The target was a DinB family protein from Chloroflexota.

Target sequence: MRVALIDDLTADLEAARTAFLAALDGVTQEQFVRRPPGDVGDGEERWPIRDVCWHVGQYDDLQRRVILAASEGRALPANDPTHRPAYLNTPDLLREWLAQSRRTLVVLATRLDEDTLNREFEGAAGRTMTARGILKWVAQHERNHIAQVETLRALPPTEER

Starting minibinder sequence: MTKEEFQEEIDVIMSGLSSEEVLAVFFLKLKLKEKLKKEYGEDGSETEAYRTVLEILRKAVKELKEK

Computed backbone of the complex, before any changes:
Amino acid sequence: MRVALIDDLTADLEAARTAFLAALDGVTQEQFVRRPPGDVGDGEERWPIRDVCWHVGQYDDLQRRVILAASEGRALPANDPTHRPAYLNTPDLLREWLAQSRRTLVVLATRLDEDTLNREFEGAAGRTMTARGILKWVAQHERNHIAQVETLRALPPTEER
Amino acid sequence: MTKEEFQEEIDVIMSGLSSEEVLAVFFLKLKLKEKLKKEYGEDGSETEAYRTVLEILRKAVKELKEK
Repeated sequence: MRVALIDDLTADLEAARTAFLAALDGVTQEQFVRRPPGDVGDGEERWPIRDVCWHVGQYDDLQRRVILAASEGRALPANDPTHRPAYLNTPDLLREWLAQSRRTLVVLATRLDEDTLNREFEGAAGRTMTARGILKWVAQHERNHIAQVETLRALPPTEER
Repeated sequence: MTKEEFQEEIDVIMSGLSSEEVLAVFFLKLKLKEKLKKEYGEDGSETEAYRTVLEILRKAVKELKEK
């Protein structure tokens, strides 16, 4: 029997990635790196589009590592986000990062059988998790960031704010 | 090997890596891709060049995991 579950999950991931990349169409370098207005903190609300793209790909990477560790019965990796390397600073380079992180996640996911996809394990906060649930959330998490990108690209130039 | 086969091998290699290893291999891949473009043109179709890059990447992964 073909694993119809994984086909649905990967189609959802591809749809989310396609929509996210479409939100980047036509973004200029200035739009990509400008920060939203404000003078507080380093939280997500302060990120330029560049750092949103880094985060989205890094989220794929983290969840891939969680699924891999769980599938092998190993301790789950810490949620320890890595700073964006300075050279990853343009739309083209961040698109390459996004493409690689998604392909790497999908390759891992498609190698899991249905029993492994549905196997329950304990997350760091004691939450019951499955690889299936994680993959569904990855797509939704990416969709949530599309609205953020669209808001950021619509901001007026800094001198008008 | 074809460009598609090359990319597939990269994806398999990277699917098993830690975060630091992924970044190191991604950076190396970007530099090697630029070198391949300069030596073999934009669409680089030289099978030996792809095999050489894969060998370099596999060696780099081995070294990272030994640390």

All structures, and all judgments of whether a mutation raised, lowered or preserved binding, were computed rather than measured.

Mutating Phe26 to Val, in the binder's second helix, was predicted to weaken binding. The phenylalanine had packed against target Leu88, Glu96, Trp97 and Gln100. The valine variant could not be placed reliably on the target, so the cause was uncertain, and the starting design remained the parent sequence.

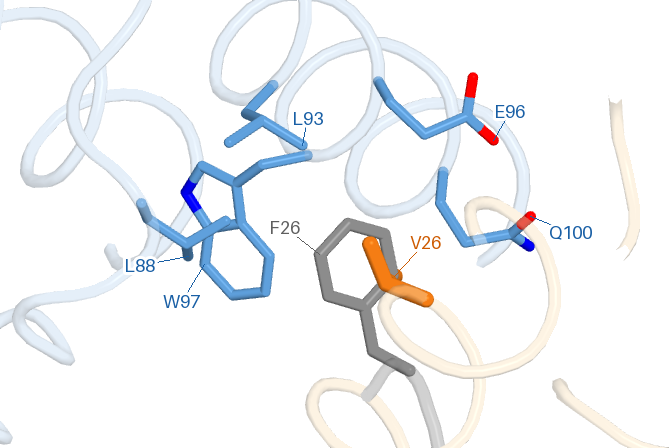
Phe26 to Val, with the old side chain in gray, the new one in orange, and target Leu88, Leu93, Glu96, Trp97 and Gln100 in blue. In every panel, a dashed line is a polar contact in that particular model; the text counts only contacts that most of the models share.

Ile10 to Val, in the first helix, seemed to leave predicted affinity intact. Both side chains only grazed target Gln100, suggesting that the lost carbon mattered little. Binder Val12 gained contact with target Arg111, and binder Leu23 with target Pro85, but the mutation was not kept.

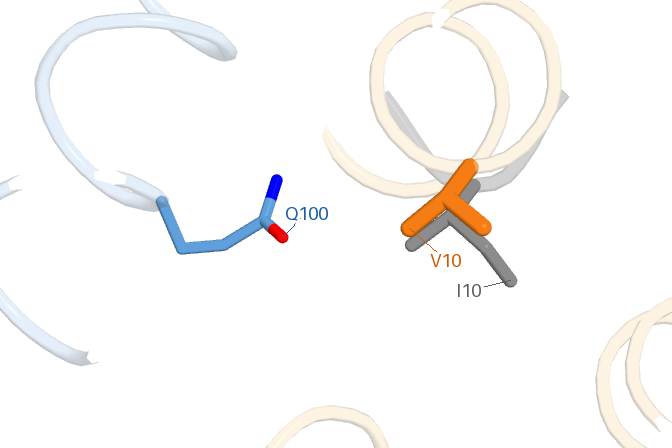
Ile10 to Val beside target Gln100.

With Ser19 to Asn, the binder was expected to bind less tightly. This second-helix serine had rested against target Arg65. The larger amide may have fitted poorly there, although the variant's position on the target was too uncertain to tell.

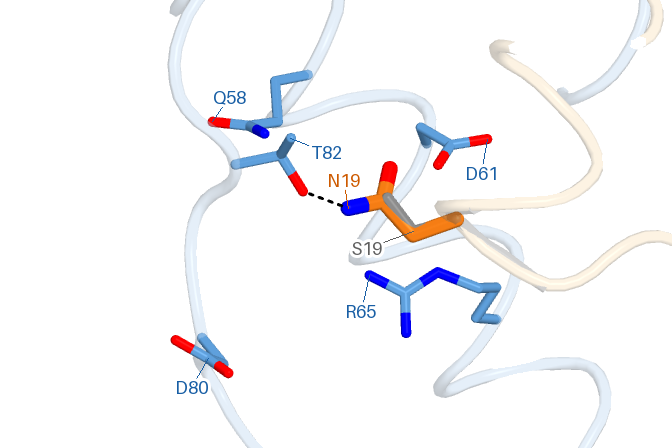
Ser19 to Asn near target Asp61, Arg65 and Thr82.

Carrying Ser19 to Thr and Phe26 to Ala, the modelled complex appeared about as stable as that of the parent sequence, which was retained. No dependable binding arrangement emerged, leaving the contacts of both new residues unknown. Still, losing the Phe26 ring without a clear penalty cautioned against treating it as indispensable.

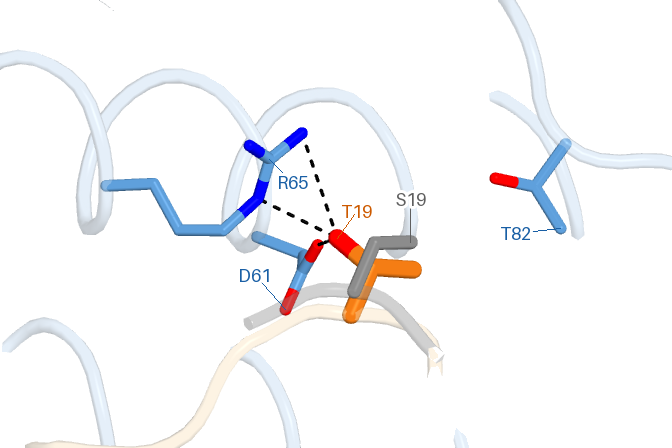
Ser19 to Thr near target Asp61, Arg65 and Thr82.

Leu30 to Met, in the second helix, weakened predicted binding. The leucine had made only light contact with target Tyr87, Leu88, Leu93 and Glu96. Methionine is also hydrophobic, though more flexible, and the uncertain model of this variant did not explain the loss.

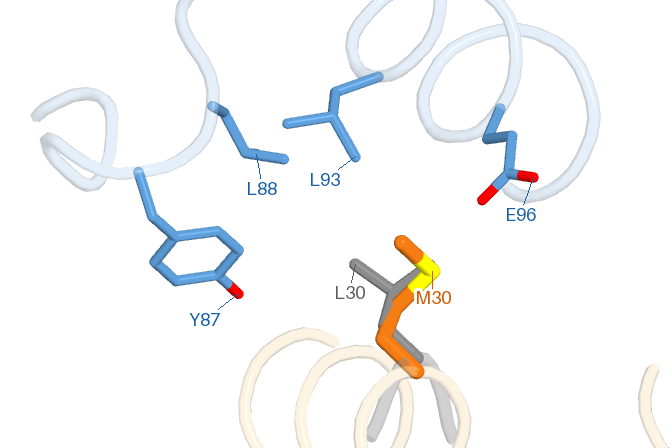
Leu30 to Met near target Tyr87, Leu88, Leu93 and Glu96.

Leu23 to Met together with Phe26 to Tyr seemed to diminish predicted affinity. Leu23, also in the second helix, had packed against target Trp54 and Trp97, the latter shared with Phe26. Added flexibility or the new hydroxyl might have disturbed this largely nonpolar patch, but the variant had no reliable placement and neither mutation could be singled out.

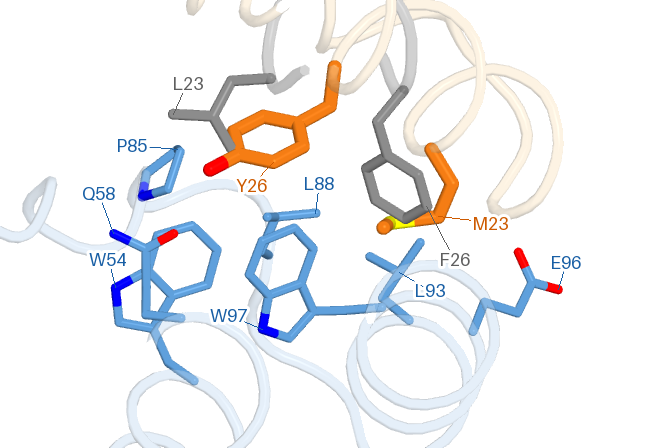
Leu23 to Met and Phe26 to Tyr near target Trp54, Leu88, Glu96 and Trp97.

Following Gln7 to Val and Leu23 to Phe, the binder was expected to bind about as tightly as the parent sequence. In the first helix, Val7 lost the glutamine's hydrogen bond to target Gln100 and only brushed target Arg103. Phe23 kept the packing on target Trp54 and Trp97 and reached Thr82, while binder Met14 gained target Thr104. Gains and losses may have cancelled, and neither mutation was kept.

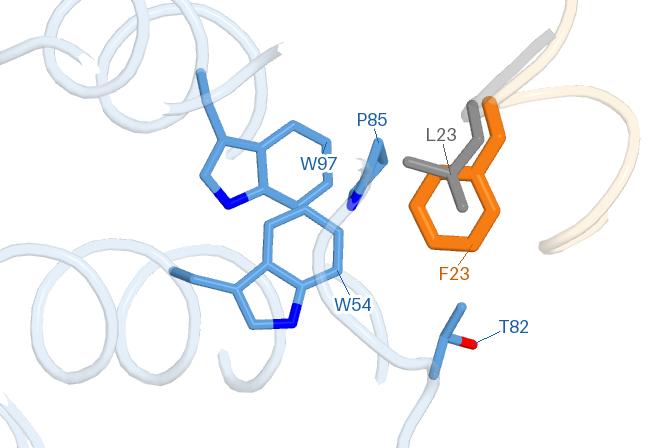
Leu23 to Phe near target Trp54, Thr82, Pro85 and Trp97.

With Asp11 to Ala, in the first helix, the modelled complex appeared far more stable, and this variant became the parent sequence. The aspartate had hydrogen-bonded to target Gln100, formed a salt bridge with Arg103 and packed against Arg103 and Val107. Alanine gave up the polar bonds but kept the packing and added Thr104. A small, helix-favoring residue probably seated better here than a charge that is costly to bury. Elsewhere, binder Leu30 settled onto target Tyr87, binder Lys29 no longer lay near the like-charged Arg103, and binder Gln7 lost its hydrogen bond to Gln100.

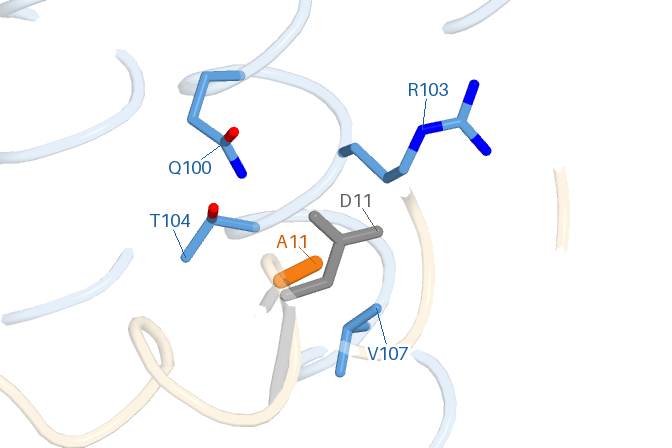
Asp11 to Ala against target Gln100, Arg103, Thr104 and Val107.

Leu17 to Phe with Ser18 to Met, both in the loop between the first two helices, was predicted to weaken binding greatly. Position 17 kept its backbone hydrogen bond to target Arg64. Met18 packed on target Leu68 and Ala69, whereas the serine had only skimmed Arg64 and Arg65. Binder Met14 and Ser15 also gained contacts, so the interface offered no clear explanation; the bulkier pair may have strained the loop.

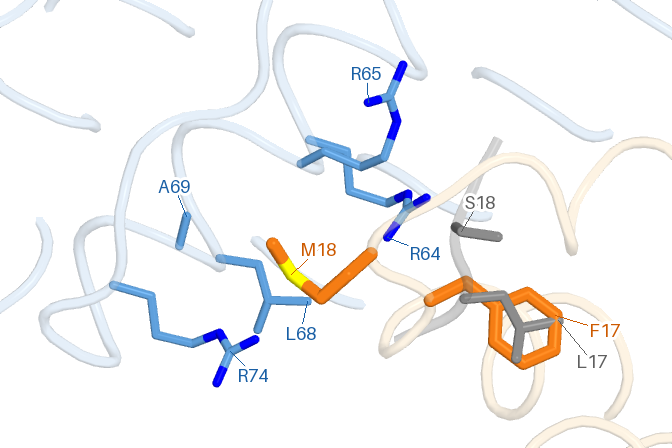
Leu17 to Phe and Ser18 to Met near target Arg64, Arg65, Leu68, Ala69 and Arg74.

Ile10 to Gln seemed to diminish predicted affinity sharply. In this parent sequence the isoleucine packed against target Gln100, which the glutamine hardly reached. Since valine had been tolerated earlier, the position probably needed a branched hydrophobic side chain, perhaps partly to support the binder's own fold.

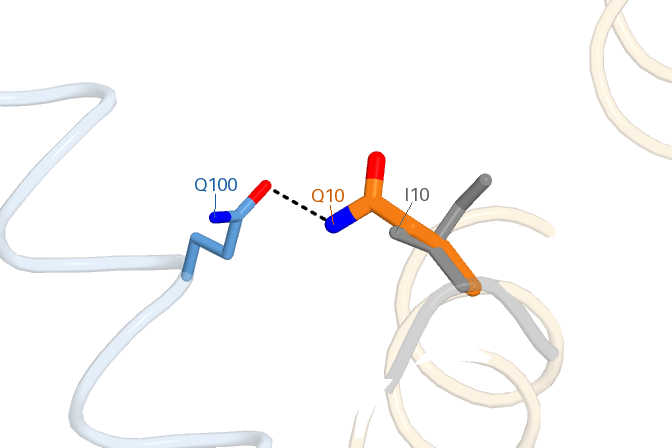
Ile10 to Gln beside target Gln100.

After Leu17 to Asp, the binder was expected to bind much less tightly. The aspartate formed a salt bridge with target Arg74, and binder Gly16 took over the backbone hydrogen bond to target Arg64. Binder Val22 gained packing on target Asp61 and Trp97, but binder Leu30 lost target Tyr87. The leucine may have held the loop in a shape that a charged residue could not maintain.

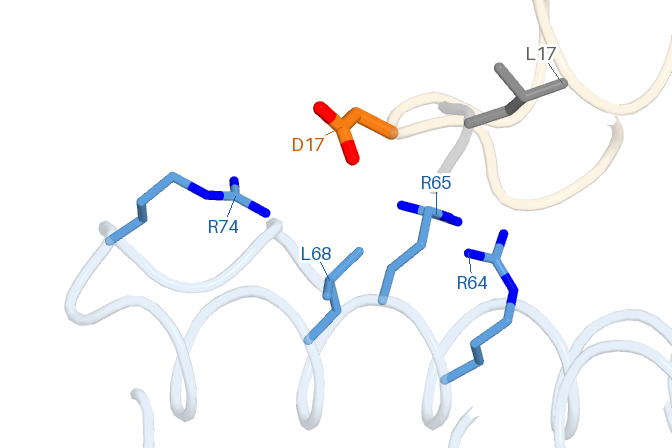
Leu17 to Asp near target Arg64, Arg65, Leu68 and Arg74.

Carrying Glu8 to Asp, the modelled complex appeared more stable, and the mutation joined Ala11 in the parent sequence. This first-helix glutamate had scarcely touched target Arg103 and Val107. The shorter aspartate formed a salt bridge with Arg103, probably because it held the same charge in a better place. Binder Glu4 also gained a backbone hydrogen bond to Arg103, and binder Val22 packed on target Trp97.

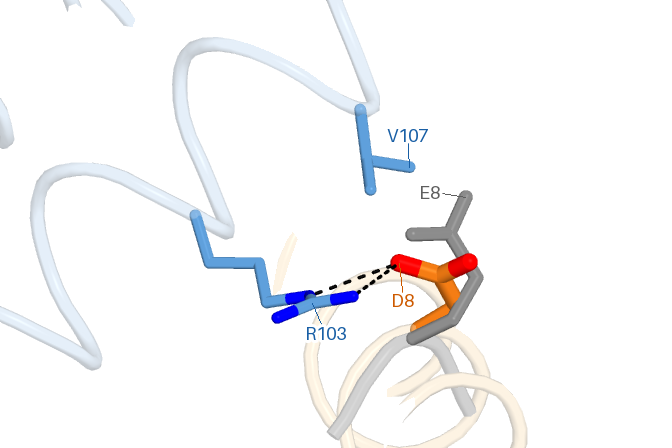
Glu8 to Asp near target Arg103 and Val107.

Ser19 to Ala left predicted binding essentially unchanged and was not adopted. The serine now hydrogen-bonded to target Thr82, whereas alanine only brushed Asp61, Arg65 and Thr82. That bond apparently contributed little.

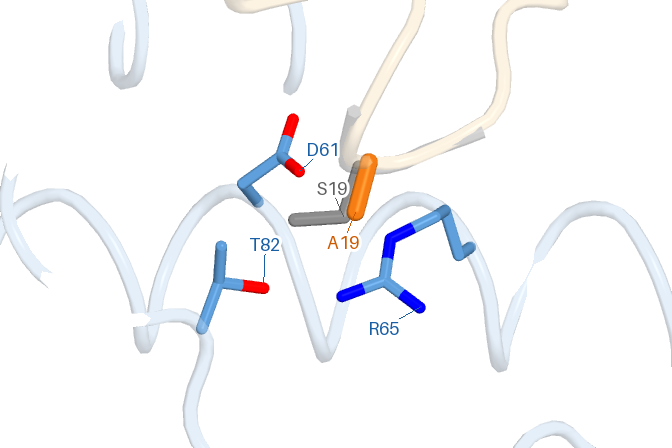
Ser19 to Ala near target Asp61, Arg65 and Thr82.

Lys67 to Gln, at the binder's C-terminus, seemed to leave predicted affinity intact. Neither residue made lasting contact with the target, consistent with this charge mattering little. Binder Val22 lost its packing on target Trp97, and the parent sequence stayed as it was.

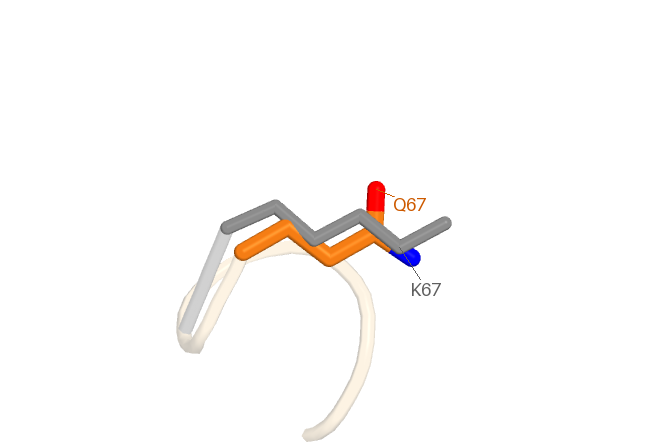
Lys67 to Gln, with no target residue close enough to be shown.

Following Ser19 to Thr, this time alone, the binder was expected to bind about as tightly as the parent sequence. Threonine traded the hydrogen bond to target Thr82 for bonds to Asp61 and Arg65 and packed on Asp61 and Thr82, while binder Val22 lost target Trp97. The site seemed to accept small residues with or without hydrogen bonds, and serine was retained.

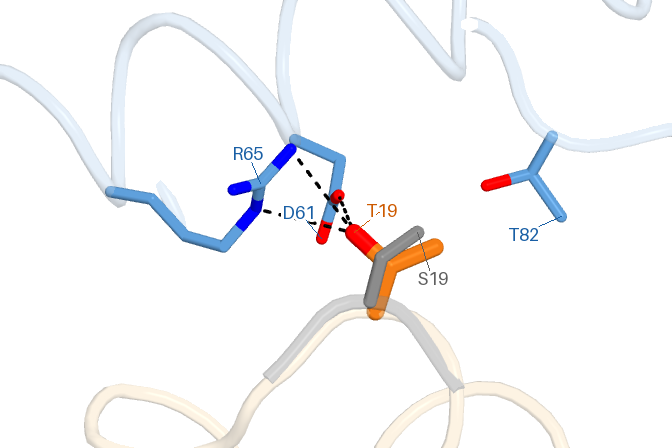
Ser19 to Thr near target Asp61, Arg65 and Thr82.

With Ala11 to Val, the modelled complex appeared far less stable. Valine packed on the same target residues as alanine, Arg103, Thr104 and Val107, so the contacts alone did not explain the drop. Its branched side chain may have crowded a tight site or destabilized the helix, consistent with alanine also outperforming the larger aspartate.

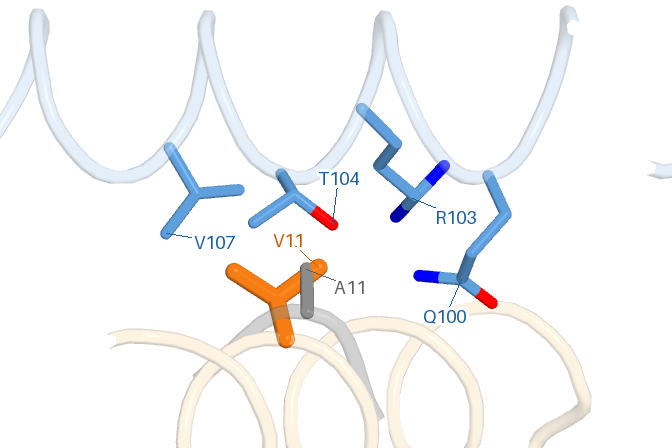
Ala11 to Val against target Gln100, Arg103, Thr104 and Val107.

Met14 to Phe with Ser15 to Ile, late in the first helix, strengthened predicted binding, and both were kept. Phe14 preserved the methionine's packing on target Gln100 and added Thr104. Ile15 retained the serine's backbone hydrogen bond to target Arg64 and also packed against Leu68, Val107, Leu108 and Arg111. Covering more of this largely hydrophobic surface probably helped, though the credit could not be divided between the mutations.

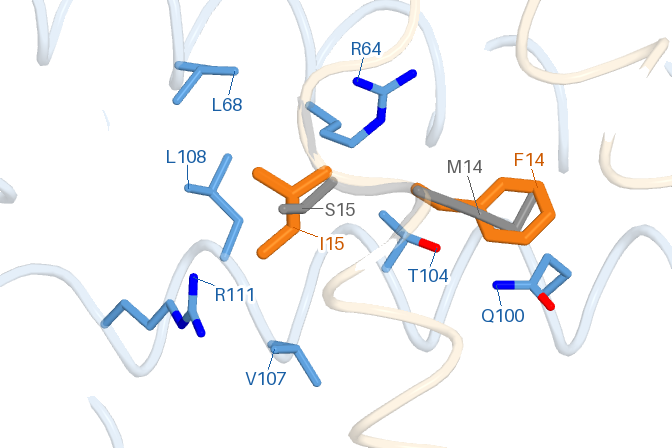
Met14 to Phe and Ser15 to Ile against target Arg64, Leu68, Gln100, Thr104, Val107, Leu108 and Arg111.

That variant was the best overall, carrying Glu8 to Asp, Asp11 to Ala, Met14 to Phe and Ser15 to Ile. It was predicted to bind far better than the starting design, with a confidently modelled interface.

Final sequence: MTKEEFQDEIAVIFIGLSSEEVLAVFFLKLKLKEKLKKEYGEDGSETEAYRTVLEILRKAVKELKEK

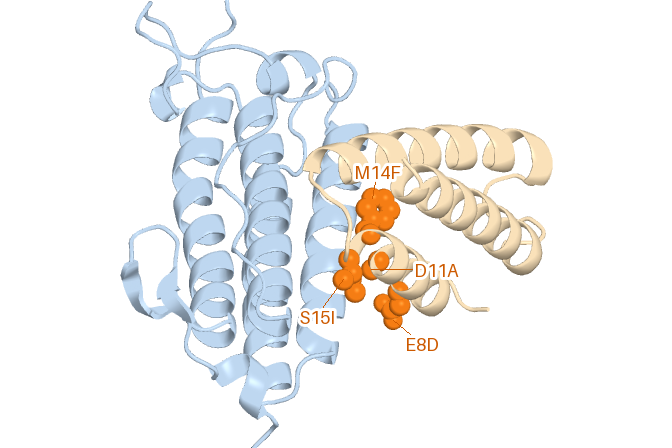
The final complex, with the target in pale blue, the binder in pale orange and the side chains that differ from the start as orange spheres.

The predictions favored a first helix fitted closely against target Gln100 through Arg111. This meant alanine at binder position 11, a branched hydrophobic residue at 10, and the larger nonpolar pair Phe14 and Ile15. Acidic residues suited target Arg103 when presented from binder positions 4 and 8, and the backbones of 15 and 17 engaged target Arg64.

On the second helix, the favored design placed hydrophobic Val22, Leu23, Phe26, Phe27 and Leu30 over the target patch around Trp54, Tyr87, Leu88 and Trp97. Binder Lys29 hydrogen-bonded to target Gln100, and binder Lys33 paired with target Glu96. Position 19 tolerated serine, alanine or threonine.

The predictions disfavored aspartate or valine at binder position 11, glutamine at 10, aspartate at 17, and Phe17 combined with Met18. With less structural certainty, they also disfavored Asn19, Val26, Met30 and Met23 combined with Tyr26. Overall, they favored nonpolar side chains sized to each site, and an added salt bridge or hydrogen bond did not by itself assure a gain.